Q: What chemical problem does this site on the DUF1904 domain-containing protein from Fictibacillus arsenicus pose for an antibody Fv?

A: It is a mostly helical surface mixing lysines and acidic residues with aliphatic and aromatic ones, so a binder must pair charges while covering nonpolar patches. All structures and binding outcomes here are computed, with no affinity measurements behind them.

Q: These are the sequences.

Target: MPFIRFTGFNRETLEIFAPSLIEKIATIANIQKDTIKLELHKTEPLTQSPPSIEILIFPRDQQTFDSLSSLIYEILSKYGYTNVHIFFQLLSPLLYYKNGVSIDESIYFKKFNS

Starting Fv: VH: EVQLVESGGGLVQPGGSLRLSCAASGFTFSSYDMSWVRQAPGKGPEWVANILQAPSNKHYVDSVKGRFTISRDNAKNSLYLQMNSLRAEDTAVYYCARSTSGGWYLDYWGQGTLVTVSS VL: DIQMTQSPSSLSASVGDRVTVTCRASEFVYKDLNWYQQKPGKAPKVLIYAADRLQSGVPSRFSGSGSGTDFTLTISSLQPEDFATYYCQQDLKIERTFGQGTKLEIK

The two are predicted to dock like this:
């Protein structure tokens, strides 16, 4: 389910490391690769702003967030992005809808645990 | 100083069991992913198992799935490998190794403990 | 399973020589490739990570290059202490795999 939104990044550079990033995020978060949505957000910053990554994700333990953050930082640093701000926005499965139907907790746990 | 010290190796018959331990010191153990890597005589290393910071997130090489169980006790700074239904091909030096969540390379290794499976 | 193939299997060289070892992955591994050195009776030690990044404390005569499937470890001026076996290892997947090794012997 996660949406991963990159702000202040170069498209060409993102495309180089995105497949490696997707592979490793799927492992750490224990999800299927095809559920990960990477997005490049174009903005016009009004102040000096660091590159940032907003991650919309269902709840996880703190160790998973720590691992995801470390992974993303390490990969980005290989490609010259060393001052990146990463933050998580937690979504509820009960408030996430596909085709007008919410994803309940039992469907979420089955997908997450299988 | 990062230190990893393996123990629990020895001689065991096929079908037997052993439990390996790795005592960690010199770093915040709970902040690192841990692996077991083995090396058979005259062969290259083979990664066996790993456990992430989230202890329920475990991975194994196919040849040991269902027989080996990796675990960690962060309060004791200890990593374990329970090895059941041992086979002759499991004979190797077993190393405890560390990686960060962002870098999956193995930056520190212990001295290893020898496991010999022989009838 | 991503198979890693090293070449050559063994190599003899003199102190001061430039030495090159290659590694080929059976699948595209981007830059997720590491190099380890192992001396007899010792555990492996990481030299290079992320294809071309030098681990702290490793002499600058060691360098790595490549991406995708073909990778190279280079020792620019061989020293007597570089007599060892060298392994490449992919870490694109959590199920890491190592090459079979290249034994470097000093003439």
């Amino acid at each position: 389910m996660p949406f991963i939104r990159f702000t202040g990044f170069n498209r060409e550079t993102l495309e180089i490391f995105a497949p490696s990033l997707i592979e490793k995020i799927a492992t750490i978060a224990n999800i299927q690769k095809d559920t990960i949505k990477l997005e490049l957000h174009k903005t016009e910053p009004l102040t000096q702003s660091p590159p940032s990554i907003e991650i919309l994700i269902f709840p996880r333990d703190q160790q998973t967030f720590d691992s995801l953050s470390s992974l993303i930082y390490e990969i980005l640093s290989k490609y010259g992005y060393t001052n990146v701000h990463i933050f998580f926005q937690l979504l509820s499965p009960l408030l996430y809808y596909k085709n007008g139907v919410s994803i309940d907790e039992s469907i979420y746990f089955k997908k997450f645990n299988s | 100083e990062v230190q990893l010290v393996e123990s629990g190796g020895g001689l065991v018959q096929p079908g037997g069991s052993l439990r390996l331990s790795c005592a960690a010191s010199g770093f915040t153990f709970s902040s690192y992913d841990m692996s077991w890597v083995r090396q058979a005589p005259g062969k290259g290393p083979e990664w066996v198992a790993n456990i992430l910071q989230a202890p329920s997130n475990k991975h194994y090489v196919d040849s040991v799935k269902g027989r080996f169980t990796i675990s960690r006790d962060n309060a004791k700074n200890s990593l374990y490998l329970q090895m059941n239904s041992l086979r002759a091909e499991d004979t190797a030096v077993y190393y405890c190794a560390r990686s960060t969540s962002g870098g999956w390379y193995l930056d520190y290794w212990g001295q290893g403990t020898l496991v010999t499976v022989s009838s | 399973d991503i198979q890693m193939t090293q070449s050559p299997s063994s190599l003899s060289a003199s102190v001061g020589d430039r030495v090159t070892v290659t590694c080929r992955a059976s699948e595209f591994v981007y830059k997720d490739l590491n190099w380890y050195q192992q001396k007899p009776g010792k555990a492996p030690k990481v030299l290079i990570y992320a294809a071309d990044r030098l681990q702290s404390g490793v002499p600058s005569r060691f360098s790595g290059s490549g991406s995708g499937t073909d990778f190279t470890l280079t020792i620019s001026s061989l020293q007597p202490e570089d007599f060892a076996t060298y392994y490449c290892q992919q870490d694109l997947k959590i199920e890491r795999t190592f090459g079979q090794g290249t034994k470097l012997e000093i003439k």

How are residues labelled?

A: H: and L: mark the heavy and light chains, each numbered sequentially. Unprefixed residues are the target's. Each candidate is compared with the parent sequence, the best so far.

Q: Good or bad for predicted binding: H:Gly102Arg, L:Tyr30Arg and L:Lys31Arg together?

A: Very bad. In the parent, H:Gly102 skims Ser70, Leu71 and Glu74, L:Tyr30 rests on Pro19, and L:Lys31 grazes Tyr79. The candidate has no reliable pose, so no one arginine can be blamed.

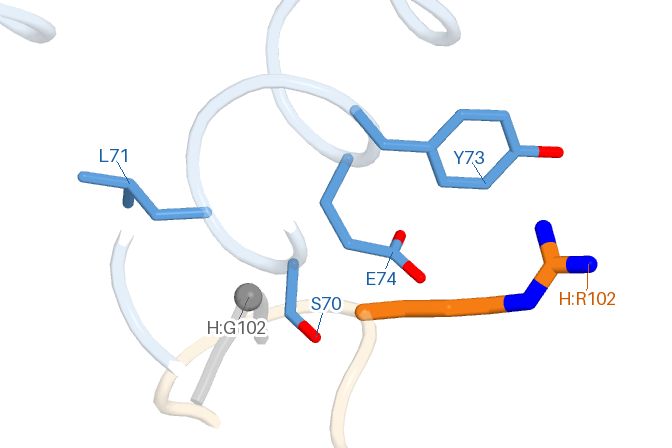
H:Gly102Arg overlaid on the parent's pose near Ser70, Leu71 and Glu74, with the old side chain gray, the new orange and target residues blue. These views use one predicted model apiece and draw its polar contacts as dashes; the description keeps to bonds found in a majority of the models.

Q: What consequence does L:Asp91Glu have for modelled binding?

A: It becomes much weaker. This CDR-L3 aspartate only brushes Lys24, yet one extra methylene leaves the pose uncertain. That faint contact does not explain the loss.

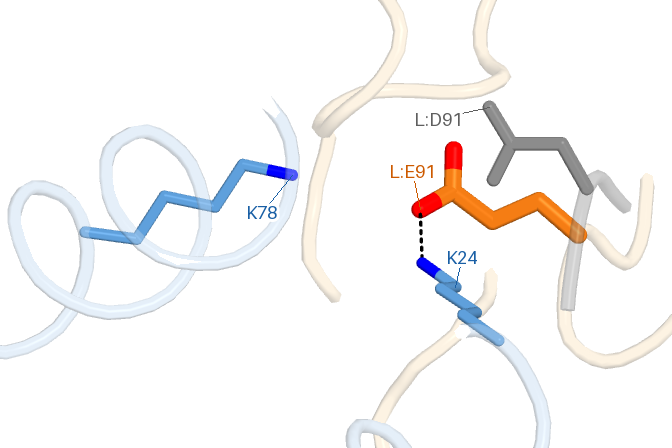
L:Asp91Glu with Lys24 and Lys78.

Q: Is predicted binding enhanced by H:Ala54Arg, H:Ser101Leu and L:Leu92Trp?

A: No, greatly diminished. H:Ala54 lies lightly against Asp61, Gln63 and Thr64, H:Ser101 against Ser67, Ser70 and Leu71, while L:Leu92 packs against Ser20 and Glu23. All three grow, and crowding may be why no dependable pose emerges.

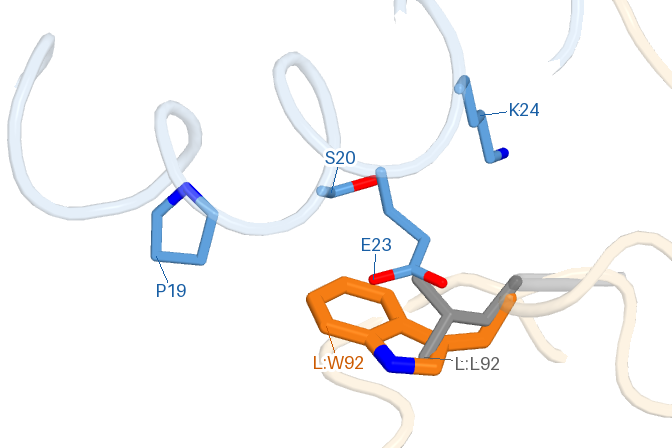
L:Leu92Trp overlaid on the parent's pose near Ser20 and Glu23.

Q: H:Ala54Gly, H:Gly102Arg and L:Arg53Lys: keep or toss, going by the predictions?

A: Toss; binding worsens sharply. L:Arg53 in the parent lies along Lys78 and hydrogen-bonds to its backbone; the candidate's contacts are uncertain. H:Gly102Arg appears again, but never alone.

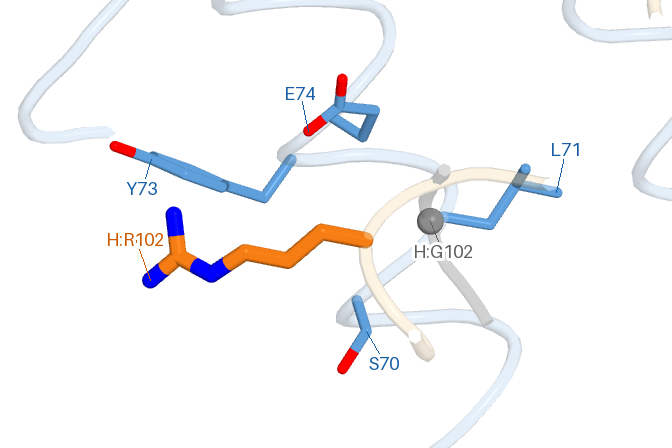
H:Gly102Arg with Ser70, Leu71 and Glu74.

Q: Is expected binding preserved, improved or reduced following L:Asp91Ser and L:Ile94Glu?

A: Greatly reduced, with no settled pose. One edit removes a charge near Lys24, and the other puts a charge where isoleucine covers Thr27. Either could be costly.

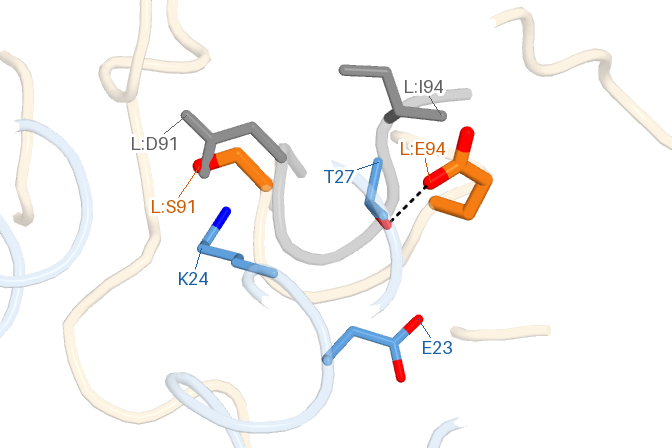
L:Ile94Glu and L:Asp91Ser with Glu23, Lys24 and Thr27.

Q: Are H:Asn57Val and H:His59Leu good or bad in the model?

A: Very bad for binding, and the pose is unreliable. In CDR-H2, H:Asn57 hydrogen-bonds to the backbone of Thr27 and Ile28, which valine's side chain cannot do. H:His59 only grazes Thr27.

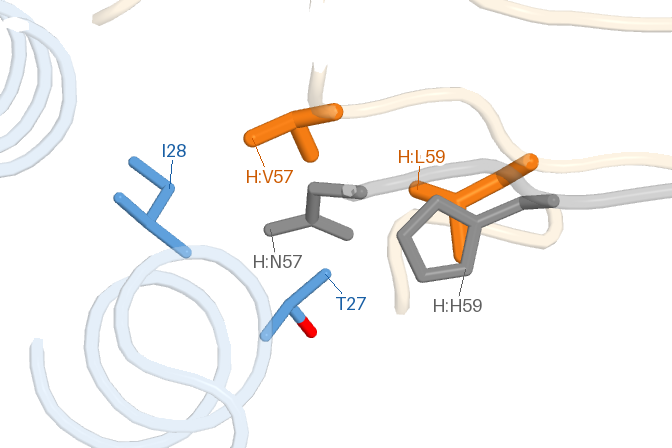
H:Asn57Val and H:His59Leu with Thr27 and Ile28.

Q: What do H:His59Lys and L:Asp32Glu do to predicted binding?

A: It becomes stronger, and this candidate becomes the parent. In CDR-L1, L:Asp32 hydrogen-bonds to Ser20 and forms a salt bridge with Lys24. The longer glutamate gives up that hydrogen bond here, but packs against Lys24 and pairs with both Lys24 and Lys78. H:Lys59 just reaches Asn30. Meanwhile L:Lys93 loses both its Glu23 salt bridge and an unfavorable approach to Lys33. The glutamate's reach plausibly helps, though neither edit is isolated.

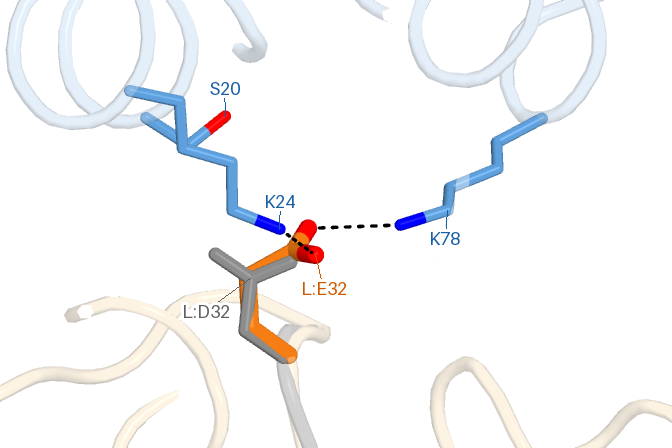
L:Asp32Glu with Ser20, Lys24 and Lys78.

Q: Does L:Leu92Gly enhance modelled binding?

A: No, it diminishes it. Leucine covers Ser20 and Glu23, whereas glycine hardly reaches Glu23. The lost packing is the likely cost.

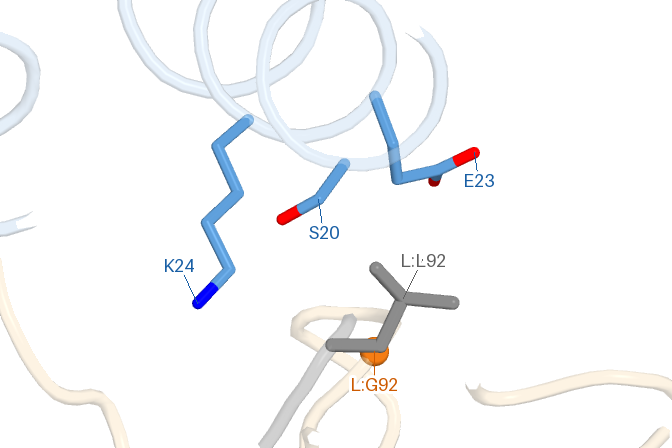
L:Leu92Gly with Ser20 and Glu23.

Q: Keep or toss H:Gly102Glu?

A: Toss; predicted binding worsens greatly, with no trustworthy pose. This CDR-H3 glycine sits by Ser70, Leu71 and Glu74. Candidates with either charge here fare badly, suggesting limited room or a loop shape that needs glycine.

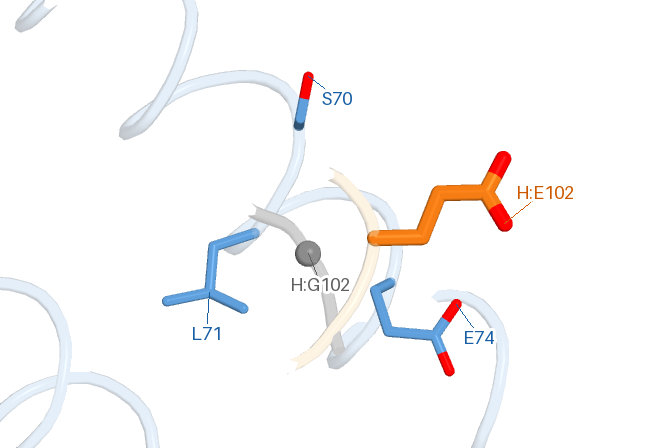
H:Gly102Glu with Ser70, Leu71 and Glu74.

Q: Is computed binding preserved, improved or reduced with L:Tyr30Ile and L:Asp91Glu?

A: Reduced. Isoleucine retains tyrosine's packing against Pro19 and Ser20. L:Glu91 forms a salt bridge with Lys24, replacing the backbone hydrogen bond that L:Asp91 makes in this parent. H:Gln53 gains a hydrogen bond to Ser67, while H:Ser101 loses its packing there. A new salt bridge need not mean a net gain.

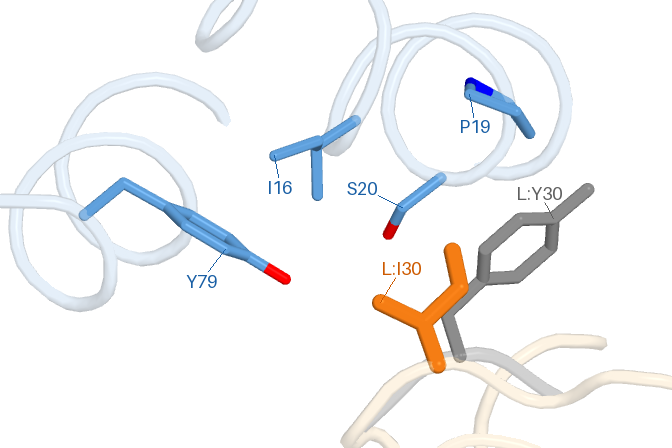
L:Tyr30Ile with Pro19 and Ser20.

Q: Good or bad for predicted binding: H:Asn57Tyr?

A: Very bad. The hydrogen bonds to the Thr27 and Ile28 backbone vanish, and the ring only skims those residues and Asn30. H:Ser101 also slips off Ser67. The compact amide appears to be an anchor.

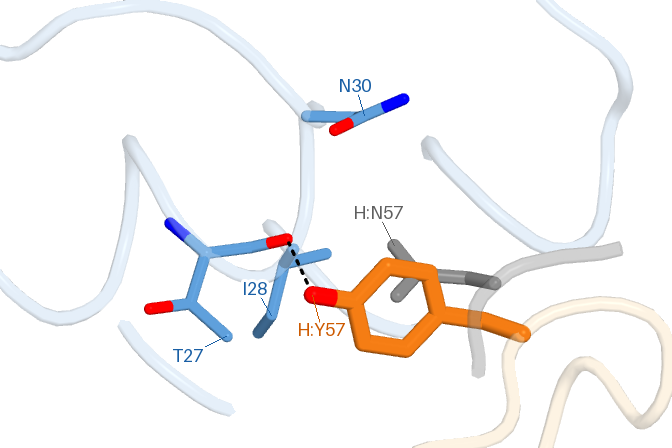
H:Asn57Tyr with Thr27, Ile28 and Asn30.

Q: What consequence do H:Asn57Leu and L:Leu92Pro have?

A: Predicted binding becomes much weaker, and the pose is unresolved. Leucine approximates asparagine's shape but lacks its hydrogen-bonding amide. Proline may also distort CDR-L3 beside Ser20 and Glu23.

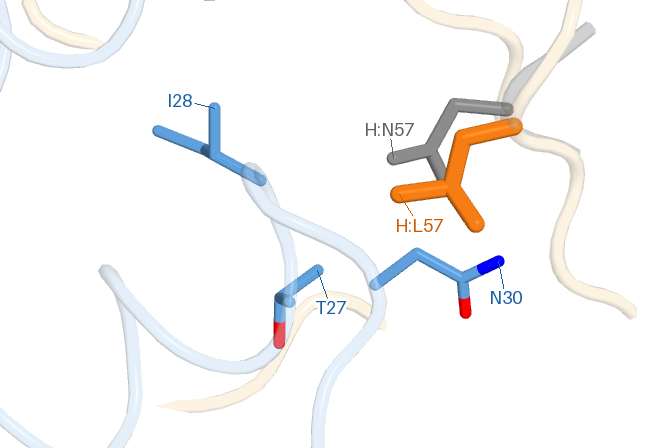
H:Asn57Leu overlaid on the parent's pose near Thr27, Ile28 and Asn30.

Q: Is expected binding enhanced by L:Leu92Arg?

A: No, greatly diminished. Arginine keeps the Ser20 packing but loses Glu23, forming no salt bridge with it. L:Tyr30 shifts from Pro19 to Ile16 and Tyr79, L:Glu32 stops packing against Lys24, and L:Glu95 approaches the like-charged Glu23. Leucine seems to help seat its neighbors.

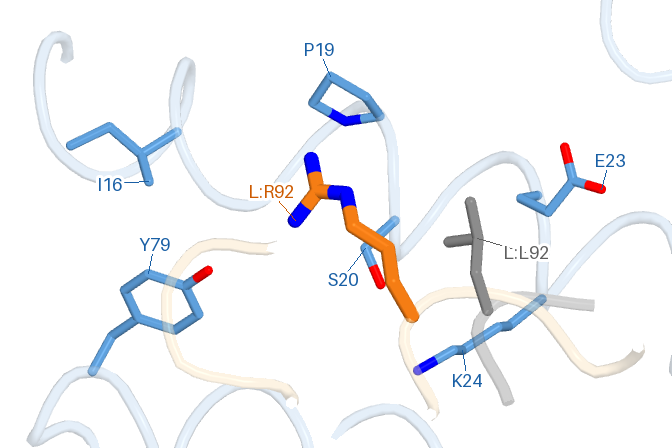
L:Leu92Arg with Ser20, Glu23 and Lys24.

Q: L:Asp91Met: keep or toss?

A: Toss; modelled binding worsens sharply. The backbone hydrogen bond to Lys24 fades to a glancing contact. Since glutamate and serine also appear only in poorer candidates, aspartate's length and charge may together position this loop.

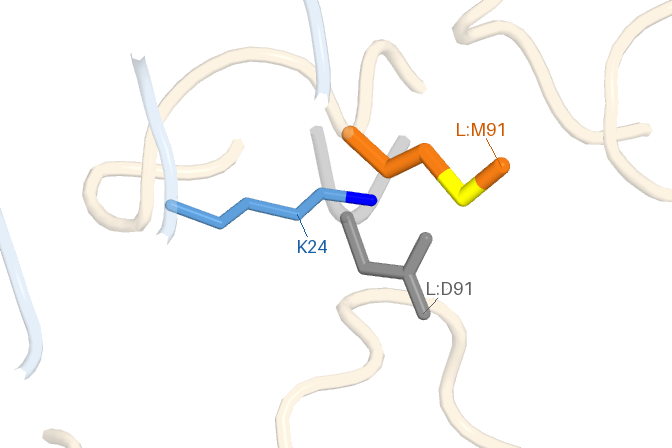
L:Asp91Met with Lys24.

Q: Is predicted binding preserved, improved or reduced following L:Lys31Phe?

A: Improved, and the edit joins the parent sequence. Lysine scarcely meets Tyr79, while phenylalanine packs against Phe17, Ser20 and Tyr79. The ring probably buries an aromatic patch that a charged side chain leaves unused.

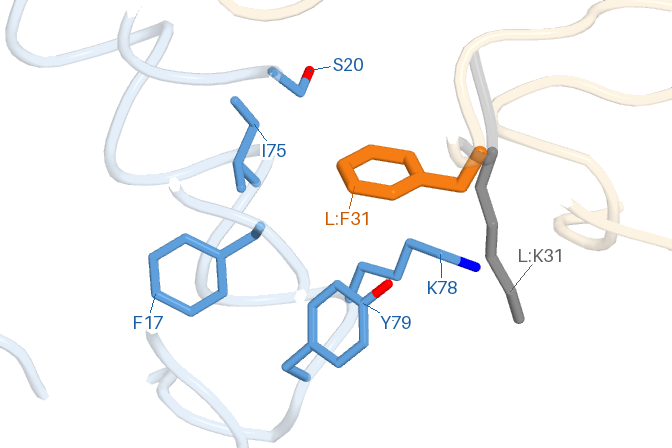
L:Lys31Phe with Phe17, Ser20 and Tyr79.

Q: Is L:Glu32Gly good or bad?

A: Very bad for predicted binding. In this parent, glutamate packs against Ser20 and Lys24, hydrogen-bonding to the first and pairing charges with the second. Glycine holds no stable contact, and L:Phe31 loses Phe17. L:Asp91 picks up a Lys24 salt bridge, apparently too little to compensate.

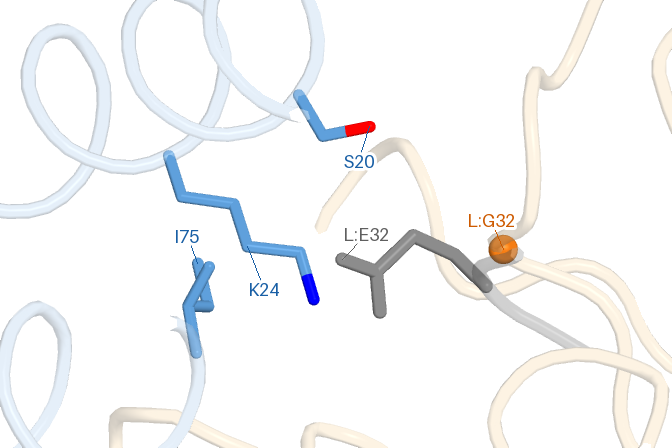
L:Glu32Gly with Ser20 and Lys24.

Q: What do H:Gln53Arg, H:Gly103Leu and L:Arg53Ile mean for computed binding?

A: It becomes stronger, and all three are kept. H:Gln53 only brushes Gln63, Asp66 and Ser67, whereas arginine packs against Asp66 and forms a salt bridge. H:Gly103 grazes Glu74; leucine packs against it and makes backbone hydrogen bonds to Lys24 and Glu74. L:Ile53 loses arginine's hydrogen bond to the Lys78 backbone but keeps the packing, and removes a positive charge beside that lysine. The credit cannot be divided.

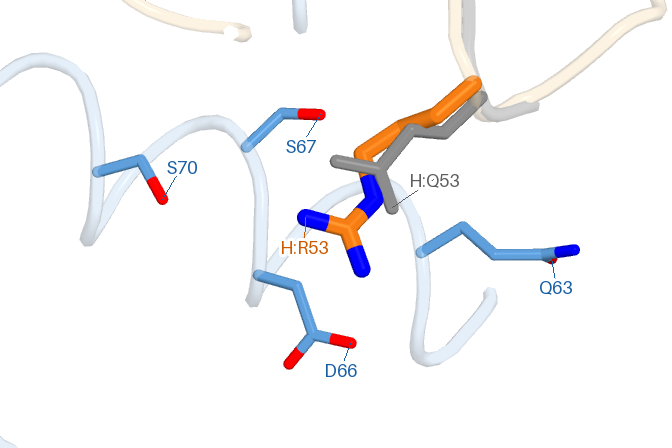
H:Gln53Arg with Gln63, Asp66 and Ser67.

Q: Which design is best overall?

A: That one, with a confident modelled interface and far better predicted binding than the start. It carries H:Gln53Arg, H:His59Lys, H:Gly103Leu, L:Lys31Phe, L:Asp32Glu and L:Arg53Ile.

Final Fv: VH: EVQLVESGGGLVQPGGSLRLSCAASGFTFSSYDMSWVRQAPGKGPEWVANILRAPSNKKYVDSVKGRFTISRDNAKNSLYLQMNSLRAEDTAVYYCARSTSGLWYLDYWGQGTLVTVSS VL: DIQMTQSPSSLSASVGDRVTVTCRASEFVYFELNWYQQKPGKAPKVLIYAADILQSGVPSRFSGSGSGTDFTLTISSLQPEDFATYYCQQDLKIERTFGQGTKLEIK

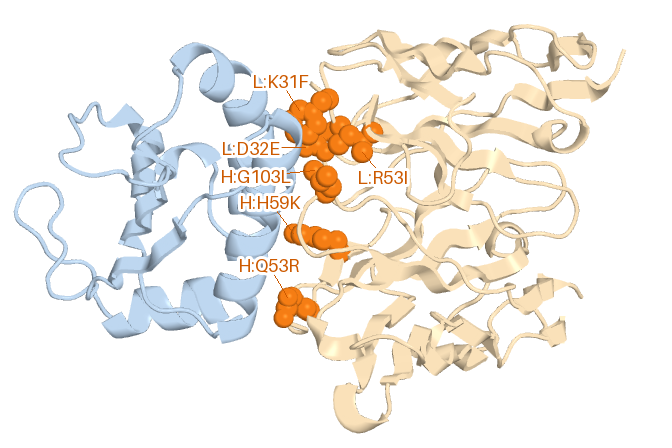
The final complex, target pale blue and binder pale orange, with side chains that differ from the start as orange spheres.

Q: What does this target want from a binder?

A: The predictions favor surrounding Lys24 with a glutamate at L:32, packing from H:Trp104, and backbone hydrogen bonds from L:Asp91, H:Gly102 and H:Leu103. They favor an aromatic ring at L:31 against Phe17, Ile75 and Tyr79, leucine at L:92 over Ser20 and Glu23, and asparagine at H:57 for the Thr27 backbone. In the best model, H:Arg53 pairs with Asp66, L:Asp52 with Lys78, and L:Lys93 with Glu23.

They disfavor charged side chains at H:102, stripping the side chain from L:32, and replacing H:Asn57, L:Asp91 or L:Leu92. A light contact is no guarantee that a position is free to change.